Student: The target is a DUF4288 domain-containing protein from unclassified Methylococcaceae.

Target sequence: MVKHSEMLKIDGTYQIISAEAPVQLDNPVCDIDRETARQNALADAREDWGSDYSMVQYVLNKDMDAYDDICAMEKSAVYLEVLNEASSAWYPDFSMVKYSLEKDLEAYKDVQ

Starting nanobody, numbered sequentially along the chain: QVQLVESGGGSVQAGGSLRLSCAASGSIDPRMPLGWFRQAPGKEREGVAALLVLYDYAYYANSVKGRFTVSLDNAKNTVYLQMNSLKPEDTALYYCAATYRPPSGIFGSESYDYWGQGTQVTVSA

In silico complex, binder last:
Amino acid sequence: MVKHSEMLKIDGTYQIISAEAPVQLDNPVCDIDRETARQNALADAREDWGSDYSMVQYVLNKDMDAYDDICAMEKSAVYLEVLNEASSAWYPDFSMVKYSLEKDLEAYKDVQ
Amino acid sequence: QVQLVESGGGSVQAGGSLRLSCAASGSIDPRMPLGWFRQAPGKEREGVAALLVLYDYAYYANSVKGRFTVSLDNAKNTVYLQMNSLKPEDTALYYCAATYRPPSGIFGSESYDYWGQGTQVTVSA
Repeated sequence: MVKHSEMLKIDGTYQIISAEAPVQLDNPVCDIDRETARQNALADAREDWGSDYSMVQYVLNKDMDAYDDICAMEKSAVYLEVLNEASSAWYPDFSMVKYSLEKDLEAYKDVQ
Repeated sequence: QVQLVESGGGSVQAGGSLRLSCAASGSIDPRMPLGWFRQAPGKEREGVAALLVLYDYAYYANSVKGRFTVSLDNAKNTVYLQMNSLKPEDTALYYCAATYRPPSGIFGSESYDYWGQGTQVTVSA
């Protein structure tokens, strides 16, 4: 007899619990408001570049461009699965989240 | 763990061009610079060019701006240094370098963890 299952996000990953609940897909990037995300990315850029303020600003701008690109993408189930893995590894480095997301989505398409 | 192998060095007359290659084996961190350094006899090693692949950003020493171009071929995992309008003062042993951590300065050689063995460039007057 086949049991019902649900999907629930635990520790940044989705788990199957019951089939009767709708799939609960959290977006670990886009569900965070842009200004909060920017402050997190700024702190991360400062950790990497310190007092090189021009590079901090450049990297932050690239990170926020990546945030916007991530959040403009089609939000399929595979997108959300891959994004959660990438965000778990790289948040709030949105440039790296986007890089990892796009590589893994491309690999997924290549094996279909 | 990465291994770097330079090639493309040689002798050329002033005003000439050379393209150096740096083939990388192993994992490269796209957040970290891939750099070119050089050392002339009796001088300190100096940074020449560096590429931040993730950010599509290139650095150049002032002495080579407009003459040298750094680039990456992702499919071949190879960094290139295109050197145009070469001068005798460009004569040096050229190294490529990589790191897994942010450098304290883009051309701070102490911040780079992995180095190739170098390729000689000689520019005659």

Tutor: All structures and binding effects here are computed predictions, not measurements.

Student: What does the first round, Pro30Val/Pro102Leu/Pro103Glu/Ile106Leu, do to the nanobody?

Tutor: It is predicted to bind much more tightly and becomes the working design. In CDR1, Val30 rests on target Met96 and Tyr99, as proline did. In CDR3, Leu102 keeps target Asp48 and adds Trp49, Leu106 newly reaches Trp49, and Glu103 grazes both. Burying that tryptophan's broad ring under leucines plausibly outweighs binder Leu54 losing touch with target Tyr99.

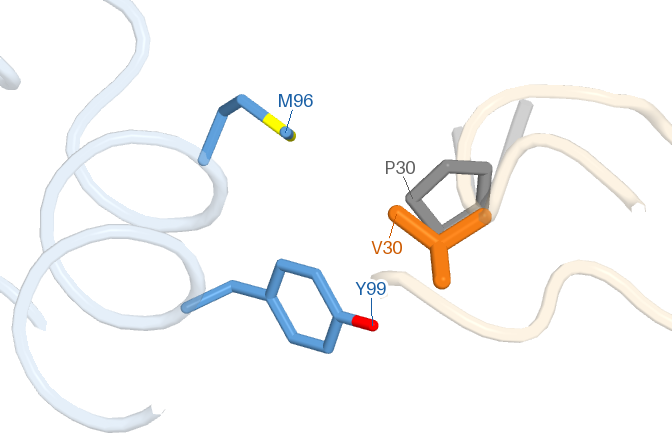
Pro30Val beside target Met96 and Tyr99, with the old side chain gray, the new one orange and target residues blue. Only one of the repeated predictions is pictured each time, with dashes for its possible hydrogen bonds; the text goes by what most predictions agree on, which may be fewer bonds.

Student: What about Leu54Val/Tyr57Ile, in CDR2?

Tutor: Computed binding goes down sharply, and no reliable pose emerges. In the working design, Leu54 lies against target Ser95 and Met96, and Tyr57 against Met55 and Tyr58. The smaller, branched replacements may fail to reach those helical surfaces.

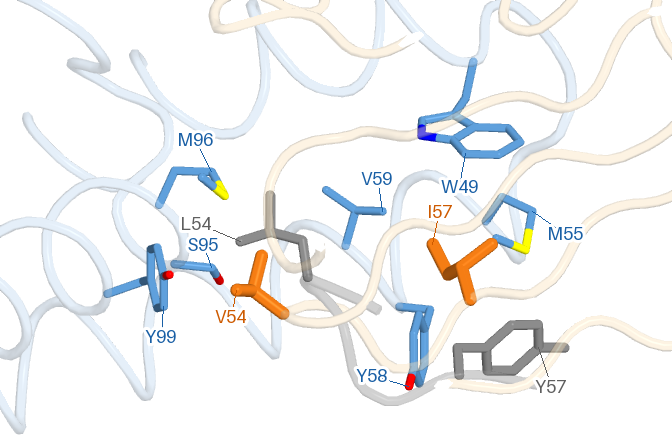
Leu54Val/Tyr57Ile with target Trp49, Met55, Tyr58, Ser95 and Met96.

Student: And Tyr55Gln/Leu102Glu/Ser104Tyr?

Tutor: This scores far below the working design, with its placement uncertain. Binder Tyr55 normally sits against target Val59, Lys62 and Ser95 and makes a backbone hydrogen bond with Tyr58. Glutamine gives up the ring, Glu102 would bring negative charge beside target Asp48, and Tyr104 adds bulk where serine touched Asp52. Any of these could hurt.

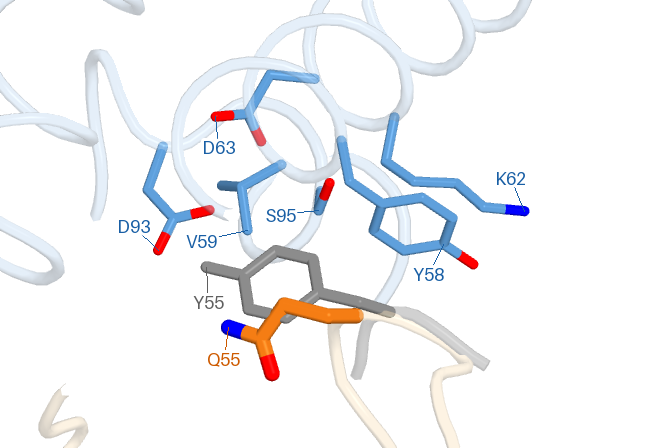
Tyr55Gln laid onto the earlier pose, near target Tyr58, Val59, Lys62 and Ser95.

Student: How does Val30Ile/Glu103Pro/Phe107Leu fare?

Tutor: It is predicted to bind much worse. Ile30 keeps target Tyr99 but loses Met96, and Pro103 gives up glutamate's light touch on Asp48 and Trp49. Binder position 107 has no lasting contact either way. These modest changes don't fully explain so large a drop.

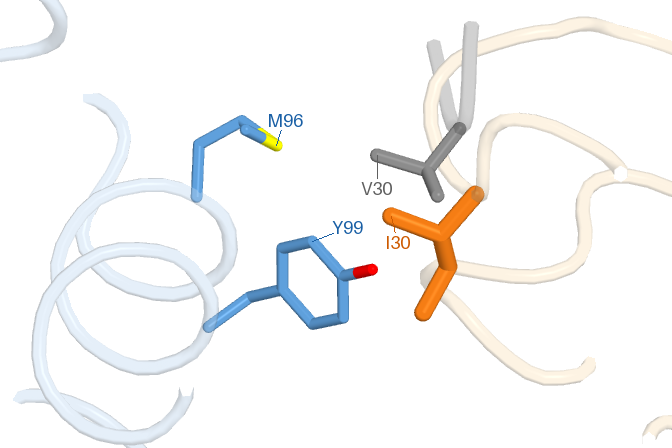
Val30Ile beside target Met96 and Tyr99.

Student: Next is Leu54Phe/Tyr57Thr/Leu102Ile/Ser104His.

Tutor: Expect a far weaker binder, whose position cannot be modelled with confidence. Phenylalanine may crowd target Ser95 and Met96, while threonine offers Met55 and Tyr58 much less surface than tyrosine. The CDR3 edits also reshape the side chains facing target Asp48, Trp49 and Asp52, so the cause stays open.

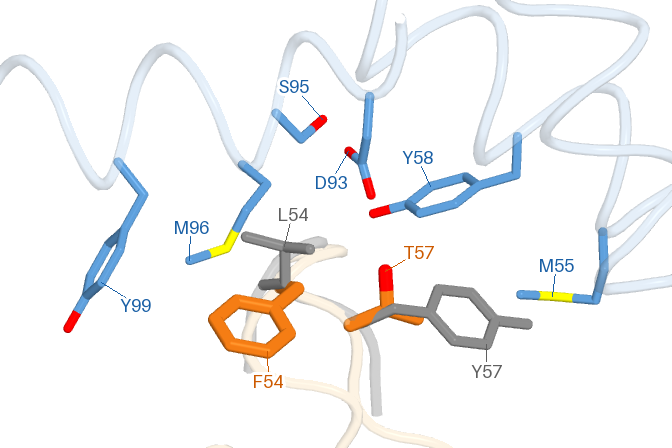
Leu54Phe/Tyr57Thr laid onto the earlier pose, near target Met55, Tyr58, Ser95 and Met96.

Student: What happens with Ser104Pro/Ser109Pro?

Tutor: Computed binding goes up, and both edits join the working design. Where Ser104 touched target Asp52, Pro104 settles against Trp49, and proline rings often stack well on aromatics. Binder residue 109 stays off the target, though a proline there may stiffen CDR3.

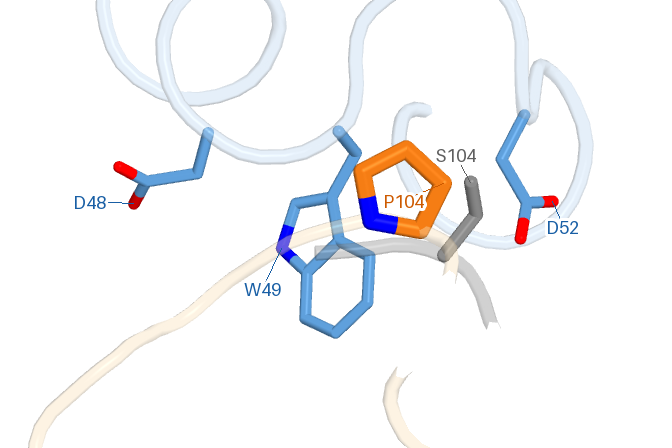
Ser104Pro with target Asp48, Trp49 and Asp52.

Student: And Val53Pro/Gly108Asp/Ser111Asn?

Tutor: That is predicted to bind better, so all three are carried forward. None of these positions touches the target consistently, before or after, so contacts don't explain the gain. Adding proline in CDR2 and removing glycine in CDR3 might restrict the loops' movement.

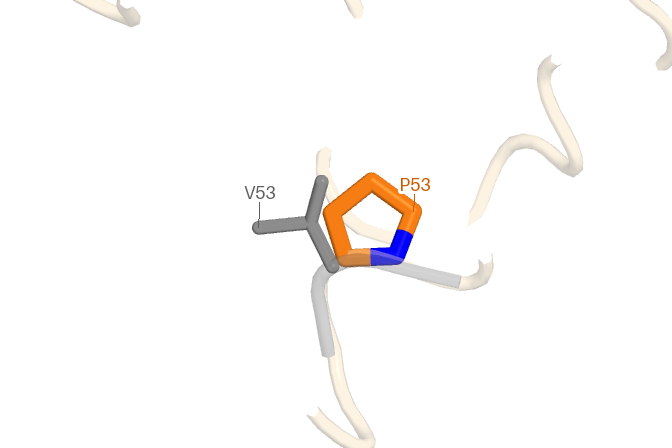
Val53Pro, with no target residue close enough to draw.

Student: What comes of Asp29Pro/Pro33Thr/Thr99Ser/Phe107Leu?

Tutor: It scores above the working design and replaces it. The edited residues make no steady target contact, but binder Arg31, which lies on target Trp90 and Met96, gains salt bridges to Asp48 and Asp93. Meanwhile, binder Tyr55 loses a hydrogen bond to Asp93. Reshaping CDR1, or removing the nearby negative charge of Asp29, may free the arginine to pair with the target.

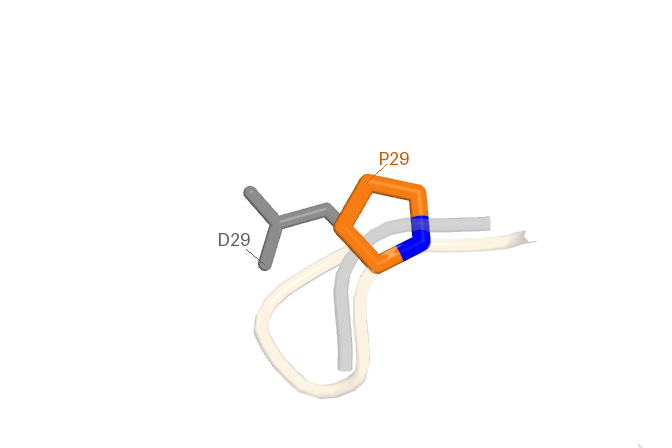
Asp29Pro, with no target residue near enough to show.

Student: How about Leu52Ile/Leu54Ile/Leu102Ala?

Tutor: The variant is predicted to bind much more weakly. Ile52 still meets target Trp49, and Ile54 adds Tyr99 to Ser95 and Met96, but little Ala102 only brushes Asp48 and Trp49. Binder Arg31 loses its salt bridges, and Pro104 loses a contact it had picked up with target Asp52. Binder Tyr55 regains its bond to Asp93, which apparently cannot compensate.

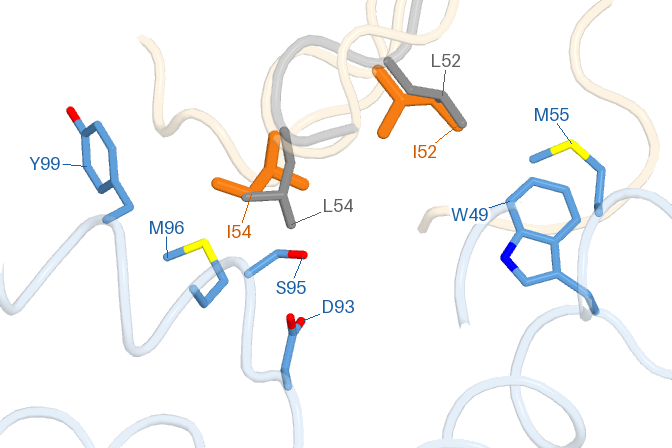
Leu54Ile/Leu52Ile with target Trp49, Ser95, Met96 and Tyr99.

Student: What does Tyr55Ala/Tyr57Val/Glu103Ile/Pro104Leu give?

Tutor: Computed binding falls steeply, leaving no trustworthy pose. Both CDR2 rings are gone, which probably uncovers target Met55, Tyr58 and Val59. In CDR3, the proline against target Trp49 and Asp52 is also replaced, as is its lightly touching neighbor.

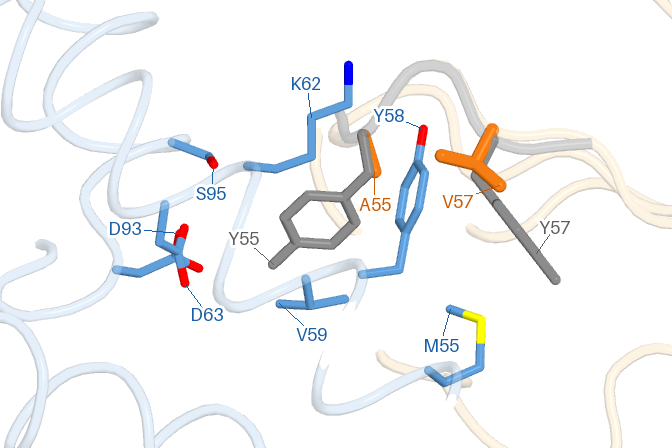
Tyr55Ala/Tyr57Val laid onto the earlier pose, near target Met55, Tyr58, Val59 and Lys62.

Student: And Leu102Pro/Glu103Ala/Pro104Gly/Asp108Gly?

Tutor: It is expected to be a much weaker binder. Pro102 keeps target Trp49 but loses Asp48, Ala103 merely skims Asp48, and Gly104 leaves Trp49 and Asp52. Binder Arg31 also loses its bridge to Asp48. Gly108 remains out of contact, but the added glycines may loosen a loop that now covers less of the target.

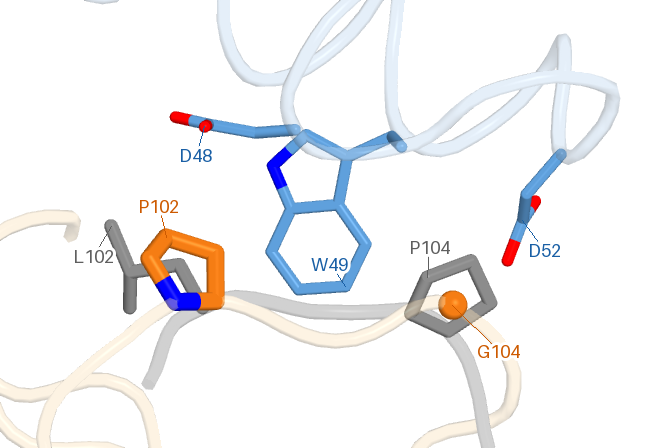
Leu102Pro/Pro104Gly with target Asp48, Trp49 and Asp52.

Student: Suppose the edits are Leu52Val/Leu54Tyr/Tyr55Gln/Pro104Arg.

Tutor: That scores far below the working design, and no convincing complex forms in the prediction. Val52 shortens a side chain facing target Trp49, Tyr54 adds bulk by Met96, and Gln55 removes the ring on Val59. Arg104 could in principle pair with target Asp52, but it sacrifices proline's fit on Trp49.

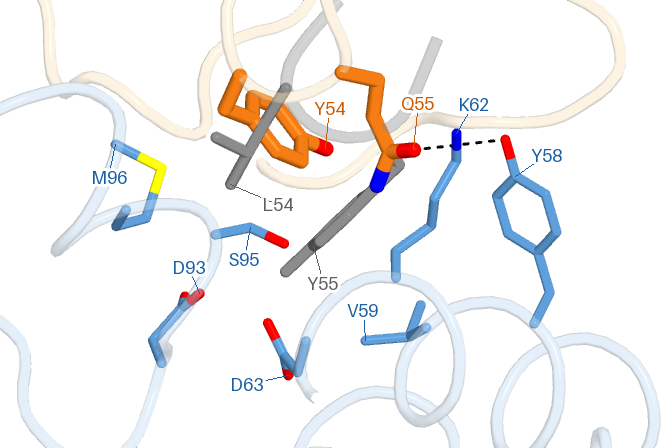
Tyr55Gln/Leu54Tyr with target Tyr58, Val59, Lys62, Ser95 and Met96.

Student: What about Arg31Thr/Leu54Ile/Pro104Ile?

Tutor: It is predicted to bind far worse, with no dependable pose. Threonine is short and uncharged, so it cannot reproduce arginine's bridges to target Asp48 and Asp93. That is a likely cost, although the isoleucines also alter the surfaces offered to target Met96 and Trp49.

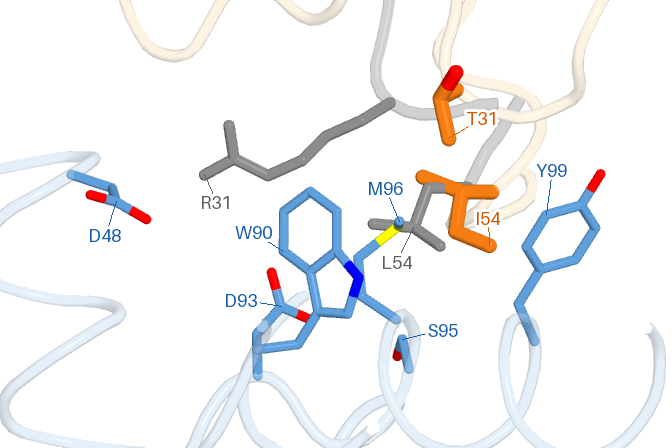
Leu54Ile/Arg31Thr with target Asp48, Trp90, Asp93, Ser95 and Met96.

Student: How does Val30Leu/Leu54Arg/Tyr55Met/Glu103Val do?

Tutor: Computed binding drops a long way, and the placement is unresolved. Arg54 would put a charge where leucine meets target Met96, and Met55 swaps the binder's flat ring on target Val59 and Lys62 for a flexible chain. The effects of enlarging residue 30 and shrinking residue 103 cannot be separated from these.

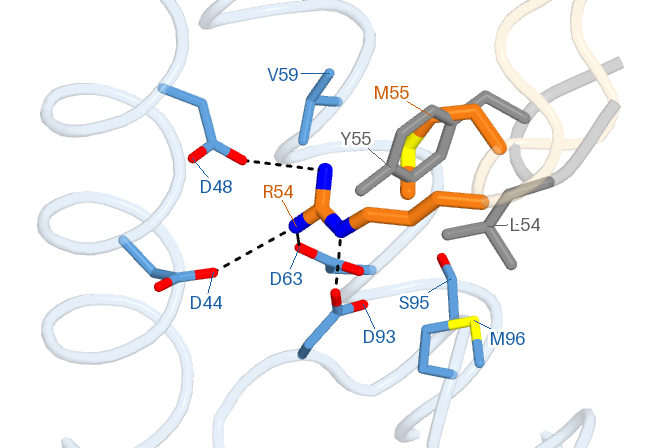
Tyr55Met/Leu54Arg with target Val59, Asp93, Ser95 and Met96.

Student: And Val30Ile/Arg31Lys/Tyr55Phe/Tyr57Leu?

Tutor: This is predicted to bind much more weakly. Ile30, Phe55 and Leu57 keep their predecessors' target partners. Lys31 holds target Asp93 and Met96 but loses Asp48 and Trp90. Arginine's broad, flat charged group seems better able to span the aspartates while lying against an aromatic ring, though the other edits may contribute.

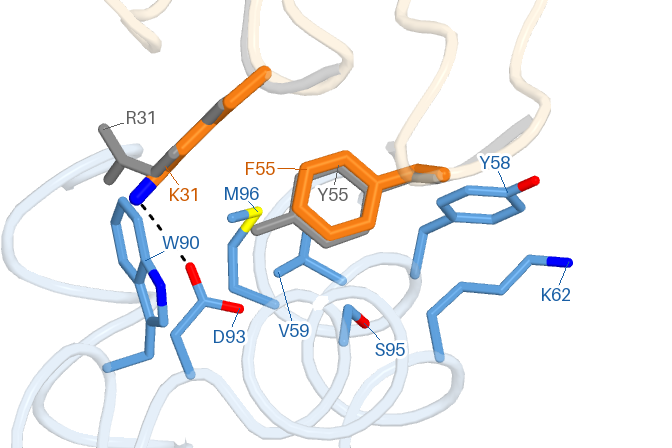
Tyr55Phe/Arg31Lys with target Tyr58, Val59, Trp90, Asp93 and Met96.

Student: What is the result of Val30Pro/Ala58Thr?

Tutor: Computed binding is about the same, and the working design stays. Pro30 covers target Met96 and Tyr99 as valine does, and binder residue 58 has no steady contact either way. This suggests that the first round's gain came mainly from CDR3.

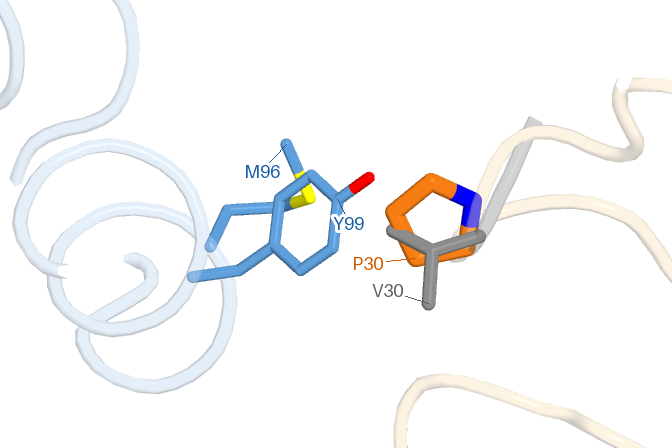
Val30Pro beside target Met96 and Tyr99.

Student: Then Asp56Ile/Leu102Tyr/Glu103Leu?

Tutor: It scores far below the working design, and the modelled pose shifts. Binder Asp56 made a backbone hydrogen bond with target Tyr58, whereas Ile56 lands on Met7 and Ile16. Tyr102 and Leu103 lose target Asp48 and Trp49, while binder Arg31 leaves Met96 and Pro104 leaves Asp52. The new hydrophobic contacts appear a poor trade.

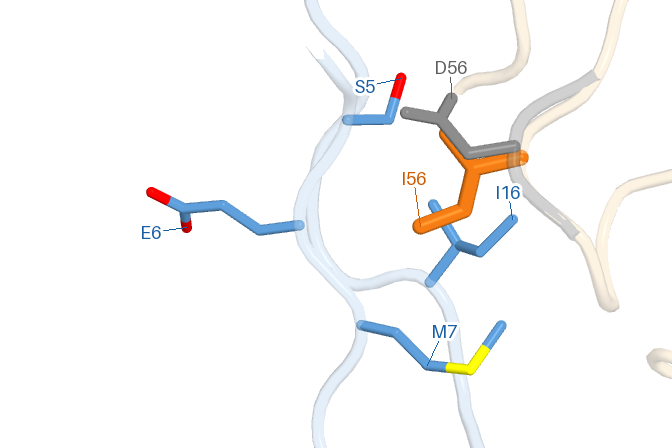
Asp56Ile near target Met7 and Ile16, with the old binder laid onto the new pose.

Student: What about Asp56Gly/Tyr57Glu/Leu102Ile/Glu103Ser?

Tutor: A much weaker binder is expected, with no settled pose. Glu57 puts a charge where a ring lay on target Met55 and Tyr58, and Gly56 may slacken the backbone near Tyr58. Ile102 and Ser103 also change the fit at target Asp48 and Trp49.

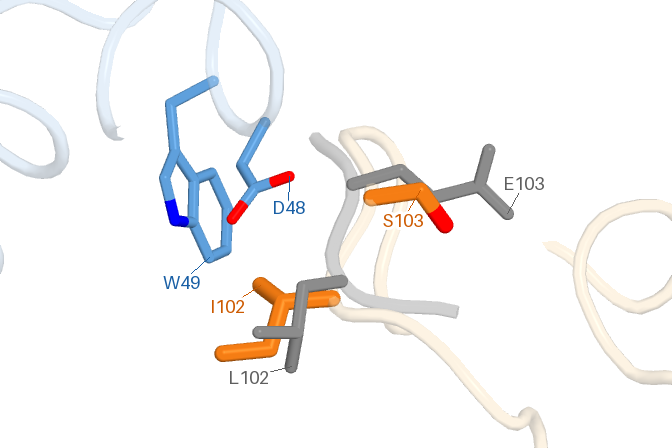
Leu102Ile/Glu103Ser beside target Asp48 and Trp49.

Student: And Tyr55Phe/Asp56Gly/Tyr57Phe?

Tutor: It is predicted to bind far worse, again without a credible pose. The rings survive, but their hydroxyls go, along with the aspartate between them. Since Phe55 kept its contacts in an earlier round, I suspect glycine's flexibility or the hydroxyl lost at 57, but neither is isolated.

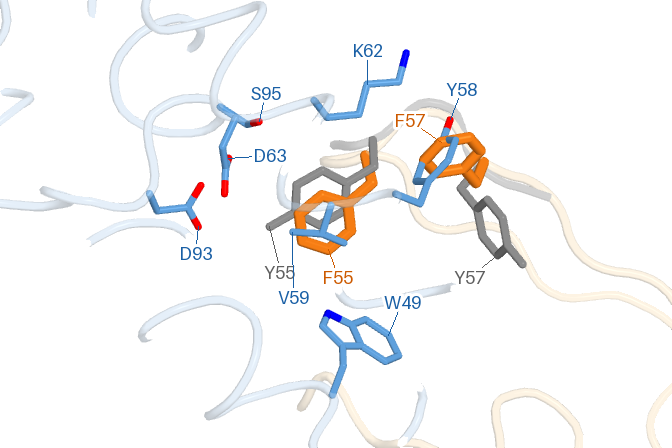
Tyr55Phe/Tyr57Phe laid onto the earlier pose, near target Tyr58, Val59, Lys62 and Ser95.

Student: Which design is best overall?

Tutor: The working design from round eight, which carries the edits of rounds one, six, seven and eight. It is predicted to bind much more tightly than the start, with a confidently modelled interface.

Its sequence: QVQLVESGGGSVQAGGSLRLSCAASGSIPVRMTLGWFRQAPGKEREGVAALLPLYDYAYYANSVKGRFTVSLDNAKNTVYLQMNSLKPEDTALYYCAASYRLEPGLLDPENYDYWGQGTQVTVSA

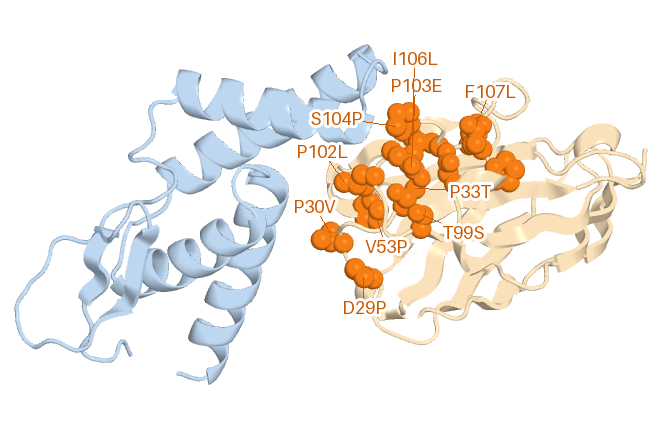
The final complex, with the target pale blue, the binder pale orange and side chains that differ from the start as orange spheres.

Student: So what does this target want from a binder?

Tutor: The predictions favor nonpolar cover for target Trp49, supplied by binder Leu52, Leu102, Pro104 and Leu106. They favor arginine at binder position 31, bridging target Asp48 and Asp93 and resting on Trp90 and Met96. At binder position 30, compact valine or proline suits target Met96 and Tyr99.

In CDR2, they favor Leu54 against target Ser95 and Met96, followed by Tyr55, Asp56 and Tyr57, which together engage target Met55, Tyr58, Val59 and Lys62. Loop edits outside the interface, including prolines, may help by positioning these residues.

The predictions argue against shrinking or charging the hydrophobic contacts, replacing Arg31, or putting glycine at contacting positions. Every variant that changed binder residues 54 through 57 scored far lower, even with similar side chains. Because edits always came in groups, these preferences are firmer for each patch than for any single position.